The starting design is a 68-residue helical minibinder directed at an inositol-1-monophosphatase from Bacteroidota.

Target sequence: MLVEALLKALPNSTIIGEESASENRELTEYTWIIDPLDGTTNYLHGLPVFSISVALLHNGEPVLGIVDCPVLKERFTAVKGEGAFLNGNRIRVSDNGELKDSLLATGFPYHNFAEMQAYIDVLTHFIQNTRGLRRMGSAAIDLAYTACGRFDAFFELNLSPWDIAAGILLVTEAGGRVSTFNGKESVVFENQILASSTQLYPNMTKVLQSSFK

Starting design: LEGMSLEELLEIAKNGSEDEVEEIYEFLVDRYDEMKENYSDEELEEIIYLIYIVTIFYAAIVVRKLNQ

A model of the two together, with the target as the first chain:
């Protein structure tokens, strides 16, 4: 049913999702990236912070993105070149450029020691120099909230494409910036993501680059 | 829509217009909100899955418009 509907829309497309990740599918010109439930641990523990994520890539870059939060009744949508929307209302990233006034989102890494120490150093800096951090448990929601200005920025390590592909487009279509910590803008398949308001972006990269190479 | 089974709703959404898909989406979201106070985890899981399916149908419609 689902595969049939997507293939009707784009017959030569491929589908990558958390359920199919082990199938080693290659990217094609049009690739759907889907996650039926981002924030699974939150859902299983009765927390409302979970979402449905759907993205379409064209030549590896997002051109359609949907993040839907059913408990909060919030659907975030973007089509490349048409802007970003929450329940049909246009949204934009925050216009805040000051770390001291910012609210950040992040998630915890669980890889090698060097990466963990760099993360802790960055976290320490942000704890001391911002309005705080939120570790909500859904990268898709973190990106959607950055797109609508509830968060001023989001950063995380080692996420899968289905966690971030839709959210990347939401942020960029809302006038924000998305990159790796060193400024690479094609992020879907990278091990690092920074999303922020355009005005805050230089301050975010400065802090991240001081600890990550 | 209130008298329809979930299977009937999905069949309409599968081949429906954008308006029909969005009407079904809004119905499911409102039903989820009503259900979460009174229903089992299994029933709520089913509604979430249906919202996911209908979101996919919406995405497919959007793409067809772009390829027109």
């Amino acid at each position: 049913m689902l595969v049939e509907a997507l293939l009707k829309a784009l017959p030569n497309s491929t589908i990558i999702g958390e359920e199919s990740a082990s199938e080693n599918r290659e990217l094609t010109e049009y690739t759907w990236i889907i996650d039926p439930l981002d924030g699974t641990t939150n859902y299983l523990h009765g927390l409302p912070v979970f979402s449905i994520s759907v993205a379409l890539l064209h030549n590896g870059e997002p051109v359609l993105g949907i993040v839907d939060c059913p408990v909060l009744k919030e659907r975030f949508t973007a089509v490349k070149g048409e802007g970003a929307f929450l329940n049909g209302n246009r949204i934009r990233v925050s216009d805040n450029g000051e770390l001291k006034d910012s609210l950040l989102a992040t998630g915890f890494p669980y890889h090698n020691f060097a990466e963990m120490q760099a993360y802790i150093d960055v976290l320490t800096h942000f704890i001391q120099n911002t309005r705080g951090l939120r570790r909500m448990g859904s990268a898709a929601i973190d990106l959607a909230y950055t797109a609508c200005g509830r968060f001023d920025a989001f950063f995380e390590l080692n996420l899968s494409p289905w966690d971030i592909a839709a959210g990347i487009l939401l942020v960029t279509e809302a006038g924000g910036r998305v990159s790796t910590f060193n400024g690479k803008e094609s992020v879907v398949f990278e091990n690092q993501i920074l999303a922020s308001s355009t005005q805050l972006y230089p301050n975010m990269t400065k802090v991240l680059q001081s600890s990550f190479k | 829509l209130e008298g329809m089974s979930l299977e009937e709703l999905l069949e309409i959404a599968k081949n429906g217009s954008e308006d029909e898909v969005e009407e079904i989406y809004e119905f499911l979201v409102d039903r989820y909100d009503e259900m979460k106070e009174n229903y089992s985890d299994e029933e709520l899981e089913e509604i979430i899955y249906l919202i996911y399916i209908v979101t996919i149908f919406y995405a497919a419609i959007v793409v067809r418009k772009l390829n027109q």

All structures and binding effects described here are computed, and none has been measured.

The binder lays helix 3 across a largely hydrophobic surface. Its Y52, I56 and V63 reach target helix residues L2, L6 and A9 and strand residues W32, I52 and V54. Helix 2 runs along a charged edge, where binder E22 pairs with target R75, binder D30 and D33 pair with target K73, and binder Y25 hydrogen-bonds to target D68.

## Trial 1: I56V/A60I

The bottom line on I56V/A60I is better predicted binding than the starting design. On helix 3, A60 only grazes the target, whereas isoleucine rests against target A5, L6 and A9. The smaller V56 keeps target L2 and L6 but gives up V54. Added hydrophobic contact at 60 may outweigh that loss, although neither mutation is tested alone. This variant becomes the current lead.

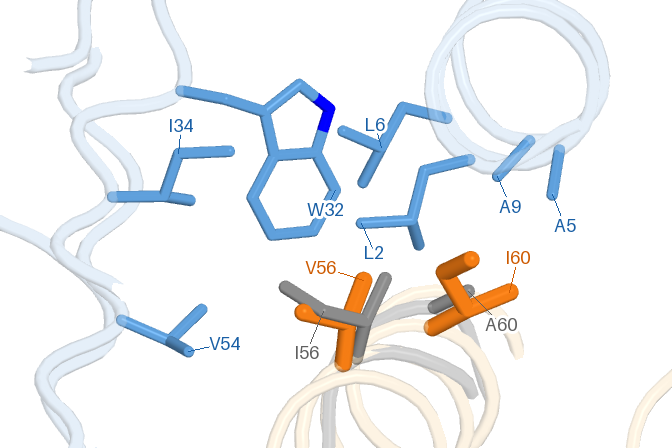
I56V/A60I beside target L2, A5, L6, A9 and V54, with old side chains in gray, new ones in orange and target residues in blue. Only one of the repeated predictions is pictured each time, with dashes for its possible hydrogen bonds; only those that persist from model to model count as bonds in the text.

## Trial 2: I48Y/L50S

With I48Y/L50S installed, the design is predicted to be a superior binder. Early in helix 3, I48 touches target F50. Tyrosine also reaches target P36, L37, I52 and P70, and hydrogen-bonds to the P36 backbone. Binder position 50 makes no lasting contact as either residue, but could contribute indirectly. Both mutations are carried forward.

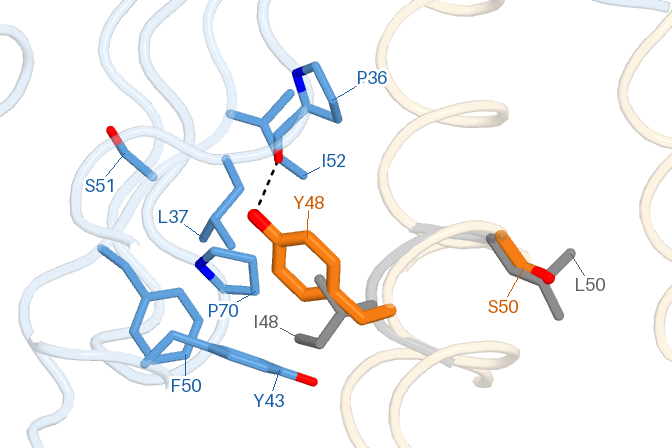
I48Y/L50S with target P36, L37, F50, I52 and P70.

## Trial 3: Y58E/I60T/V63K

Y58E/I60T/V63K counts as a heavy loser in predicted binding. In the current lead, Y58 lies against target I66 and R75, I60 against the target's first helix, and V63 against target L10 and W32. The variant cannot be placed reliably, so its contacts are unknown. Burying three polar or charged groups here is probably costly, and the mutations are discarded.

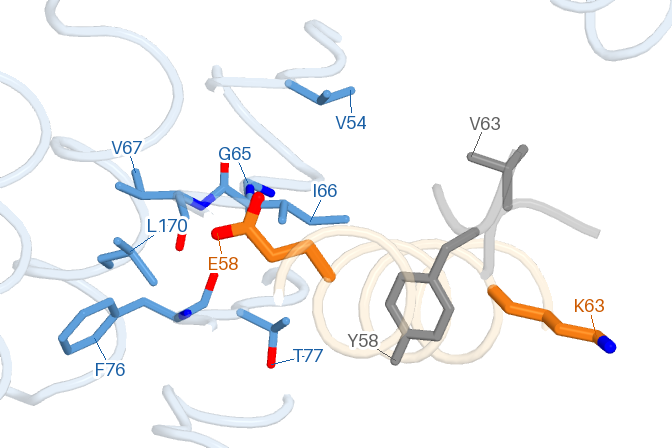
Y58E and V63K, with the variant laid onto the earlier design's pose, near target V54, I66 and T77.

## Trial 4: Y52F/L66Y

The Y52F/L66Y variant's predicted affinity is roughly maintained. F52 keeps the tyrosine's contacts with target L2, P36 and I52 and adds I34, suggesting that the hydroxyl is dispensable. At the end of helix 3, Y66 meets target V79 as leucine does. The current lead stands.

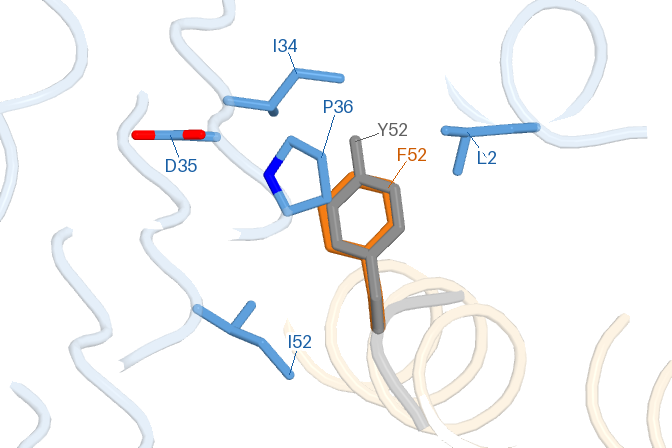
Y52F among target L2, I34, P36 and I52.

## Trial 5: E22K/T55G

The E22K/T55G variant shows reduced binding in the prediction. Lysine at 22 forfeits the salt bridge to target R75, whose charge it shares. Glycine at 55 loses threonine's contact with target I52, only brushes I66, and may loosen helix 3. Either could be responsible, and neither is kept.

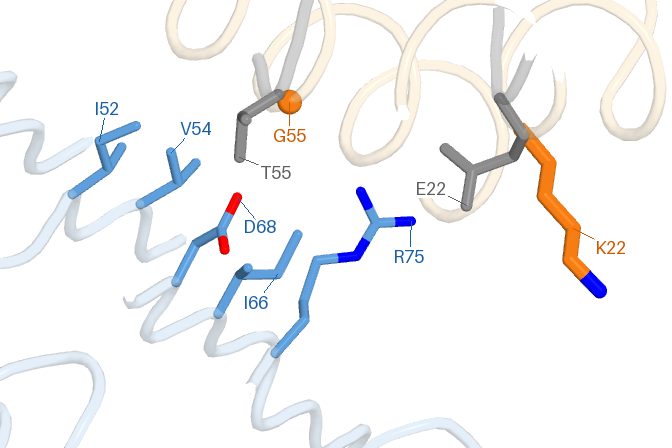
T55G and E22K near target I52, I66, D68 and R75.

## Trial 6: Y25H/K65R

The verdict on Y25H/K65R is that modelled binding is essentially unaffected. Histidine preserves the hydrogen bond to target D68 but loses tyrosine's packing against D68 and R75. R65 gains a salt bridge to target E82 that lysine lacks, while the bridge from binder K14 to target E4 disappears. Gains and losses may cancel, and the current lead is retained.

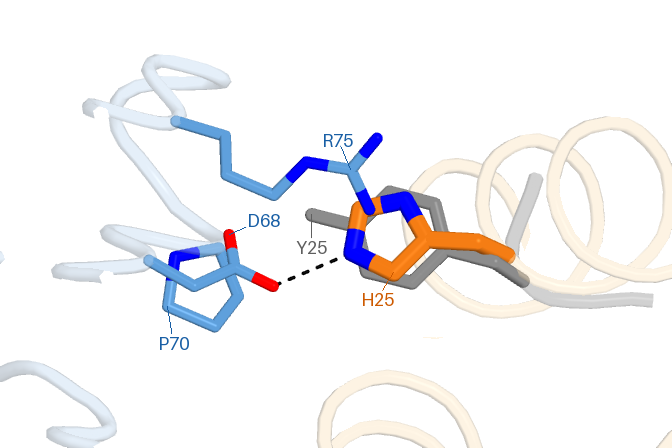
Y25H beside target D68, P70 and R75.

## Trial 7: E22Q/Y48W/F57L

Carrying E22Q/Y48W/F57L, the design is expected to be a roughly equivalent binder. Q22 replaces the salt bridge to target R75 with a hydrogen bond. W48 retains the bond to the target's P36 backbone and most of tyrosine's packing. L57 loses phenylalanine's contact with target M1 and scarcely reaches A5. These exchanges appear tolerated, but are not adopted.

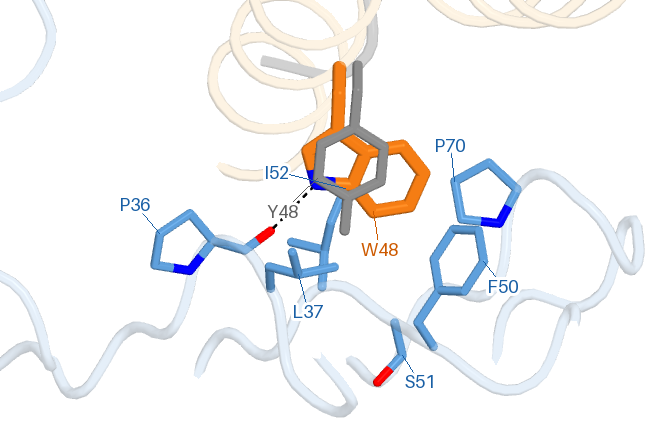
Y48W among target P36, L37, F50, I52 and P70.

## Trial 8: Y48R/Y58L

Y48R/Y58L can be called neutral for predicted binding. Arginine also bonds to the target's P36 backbone, and its long chain lies along L37, Y43 and F50, leaving I52 and P70. L58 gives up target I66 and only skims R75, so an aromatic ring at 58 seems unnecessary. The current lead is unchanged.

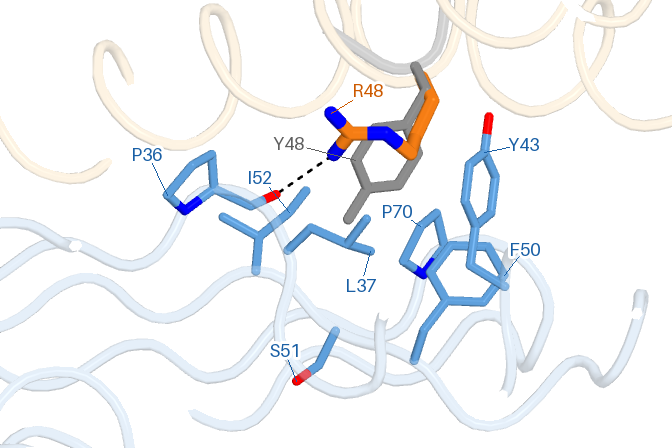
Y48R near target P36, L37, Y43 and F50.

## Trial 9: K14I/V63W

The computed affinity of K14I/V63W stays about level. On helix 1, I14 trades the salt bridge to target E4 for nonpolar contact with A5. W63 keeps target L10 and exchanges W32 for L56, suggesting room for a larger hydrophobic group. Neither mutation is carried forward.

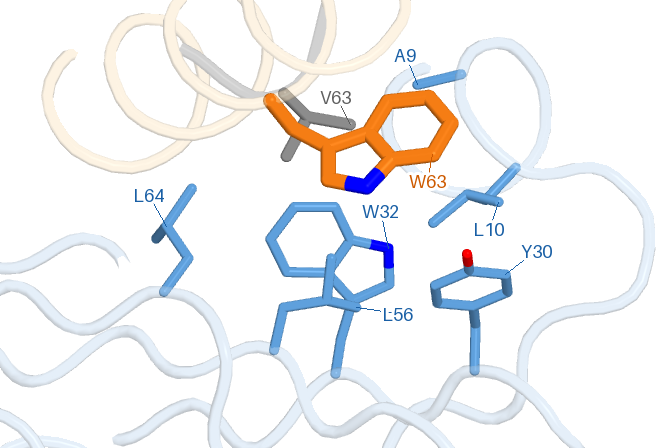
V63W near target L10, W32 and L56.

## Trial 10: I51Y/Y58L

The I51Y/Y58L variant shows greatly reduced predicted binding and is dropped. Y51 keeps isoleucine's contact with target P70 and adds I52 and a hydrogen bond to D68, while L58 keeps target R75 but loses I66. Because Y58L is tolerated in trial 8, suspicion falls on the bulky tyrosine at 51. The contacts themselves do not explain so large a loss.

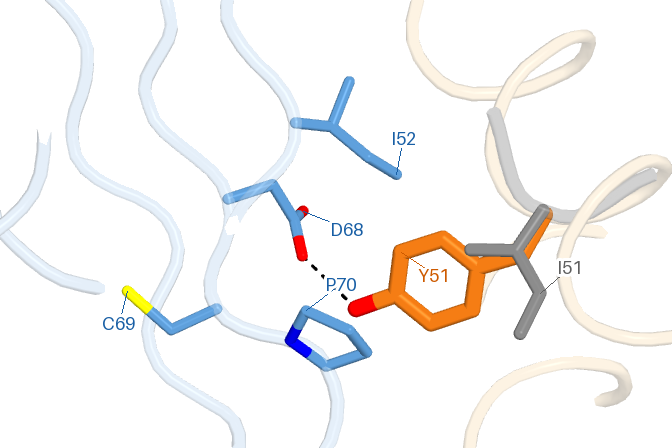
I51Y beside target I52, D68 and P70.

## Trial 11: Y25F/V63E

The bottom line on Y25F/V63E is much poorer predicted binding. Lacking the hydroxyl, F25 loses the hydrogen bond to target D68, along with its packing against D68 and R75. E63 still touches target L10 but leaves W32, and brings a charge to a nonpolar patch. Both mutations are plausible causes, and both are discarded.

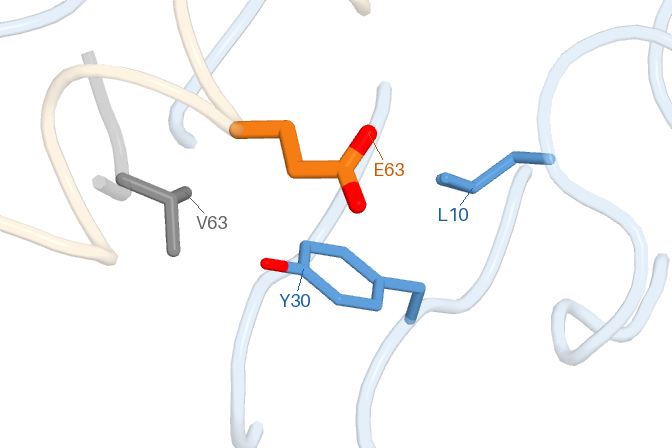
V63E near target L10 and Y30, with the old binder laid onto the new pose.

## Trial 12: Y48I/Y49K

With Y48I/Y49K installed, the design is predicted to bind about as well as the current lead, which stays. I48 loses the bond to the target's P36 backbone and touches only Y43 and F50. K49 gives up faint contacts with target E19 and P36. This qualifies trial 2: tyrosine's extra contacts at 48 do not by themselves explain that gain.

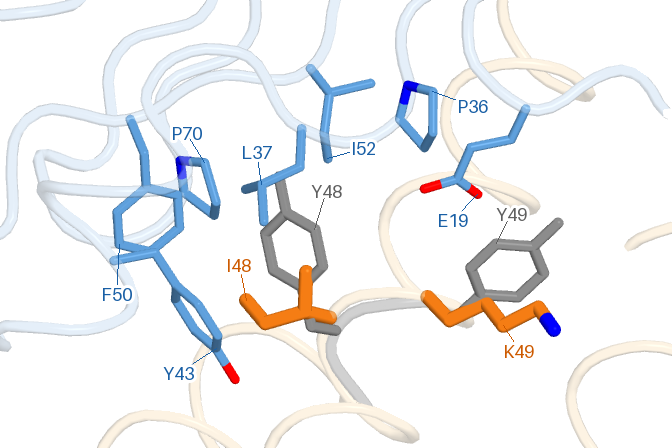
Y48I/Y49K with target E19, P36, Y43 and F50.

## Trial 13: Y48V/A59F/V63S

Y48V/A59F/V63S loses by a wide margin in modelled binding. Where A59 lightly touches the target's sheet, phenylalanine presses on W32, V54, L56, L64 and I66. Meanwhile V48 reaches only target Y43, and S63 loses target L10 and most of its hold on W32. The ring may crowd the interface, or the smaller residues may leave hydrophobic surface uncovered. The variant is set aside.

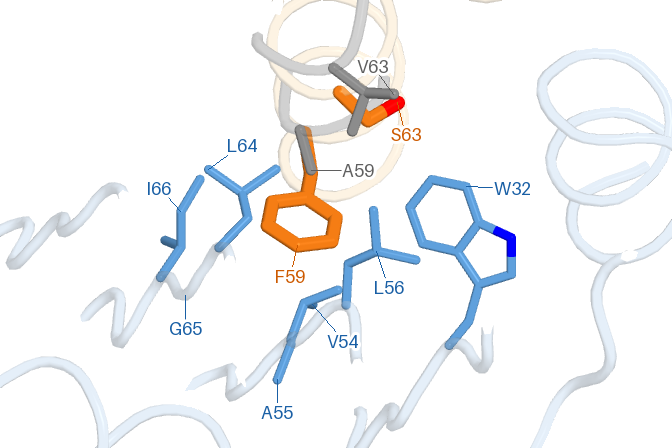
A59F and V63S against target W32, V54, L56, L64 and I66.

## Trial 14: S40G/T55D/K65R

The S40G/T55D/K65R variant's predicted affinity increases. D55 trades threonine's contact with target I52 for a salt bridge to R75, which may offset its closeness to the negative D68. R65 only grazes target E82. Loop position 40 makes no lasting contact before or after, but neighbouring binder Y39 now lies against target Y43 and bonds to its backbone, perhaps because glycine frees the loop. The credit cannot be divided, and all three mutations enter the current lead.

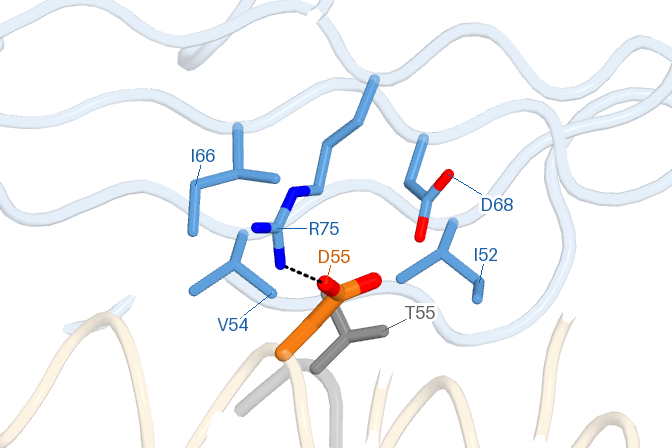
T55D near target I52, D68 and R75.

## Trial 15: D30E/I51A/V62I

The D30E/I51A/V62I variant shows sharply reduced computed binding and is rejected. E30 loses the salt bridge to target K73 despite keeping its charge. A51 retains target P70 but loses I52, while I62 adds target V79 to its contact with L64. Binder E22 and Y25 also lose their bonds to target R75 and D68, suggesting that helix 2 is less well seated.

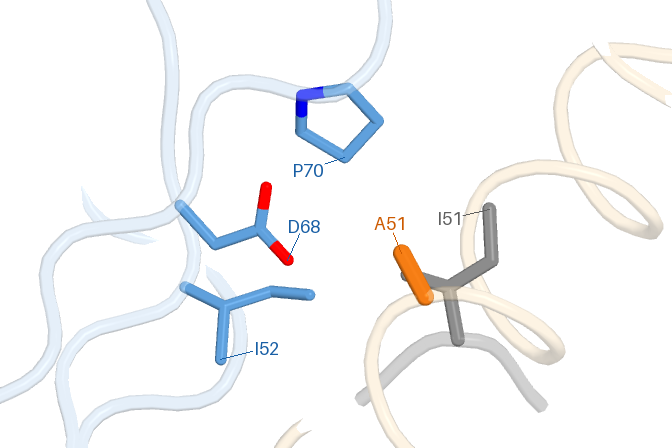
I51A beside target I52, D68 and P70.

## What the predictions favor

The best design is that of trial 14, which carries S40G/I48Y/L50S/T55D/I56V/A60I/K65R and is predicted to bind far better than the starting design.

Final design: LEGMSLEELLEIAKNGSEDEVEEIYEFLVDRYDEMKENYGDEELEEIYYSIYIVDVFYAIIVVRRLNQ

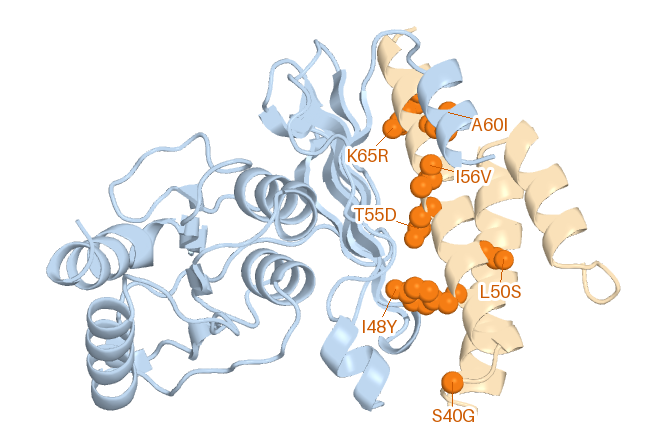
The final complex, with the target in pale blue, the binder in pale orange and side chains that differ from the start as orange spheres.

Since every trial combines mutations, preferences at single positions remain inferences. The predictions favor a hydrophobic face on helix 3, with isoleucine at 51 and 60, an aromatic ring at 52, valine at 56, alanine at 59 and a nonpolar residue at 63. This face covers the target's first helix and adjoining sheet. Binder position 48 accepts tyrosine, tryptophan, arginine or isoleucine.

Along the charged edge, they favor aspartates at binder 30 and 33 for target K73, and tyrosine or histidine at 25 for target D68. Target R75 is served by glutamate or glutamine at binder 22 and aspartate at 55. In the binder's loop, G40 accompanies added contact from Y39.

The changes to avoid are those found only in predicted losses, notably a charged or polar residue at binder 63, tyrosine or alanine at 51, phenylalanine at 25 or 59, lysine at 22 and glycine at 55.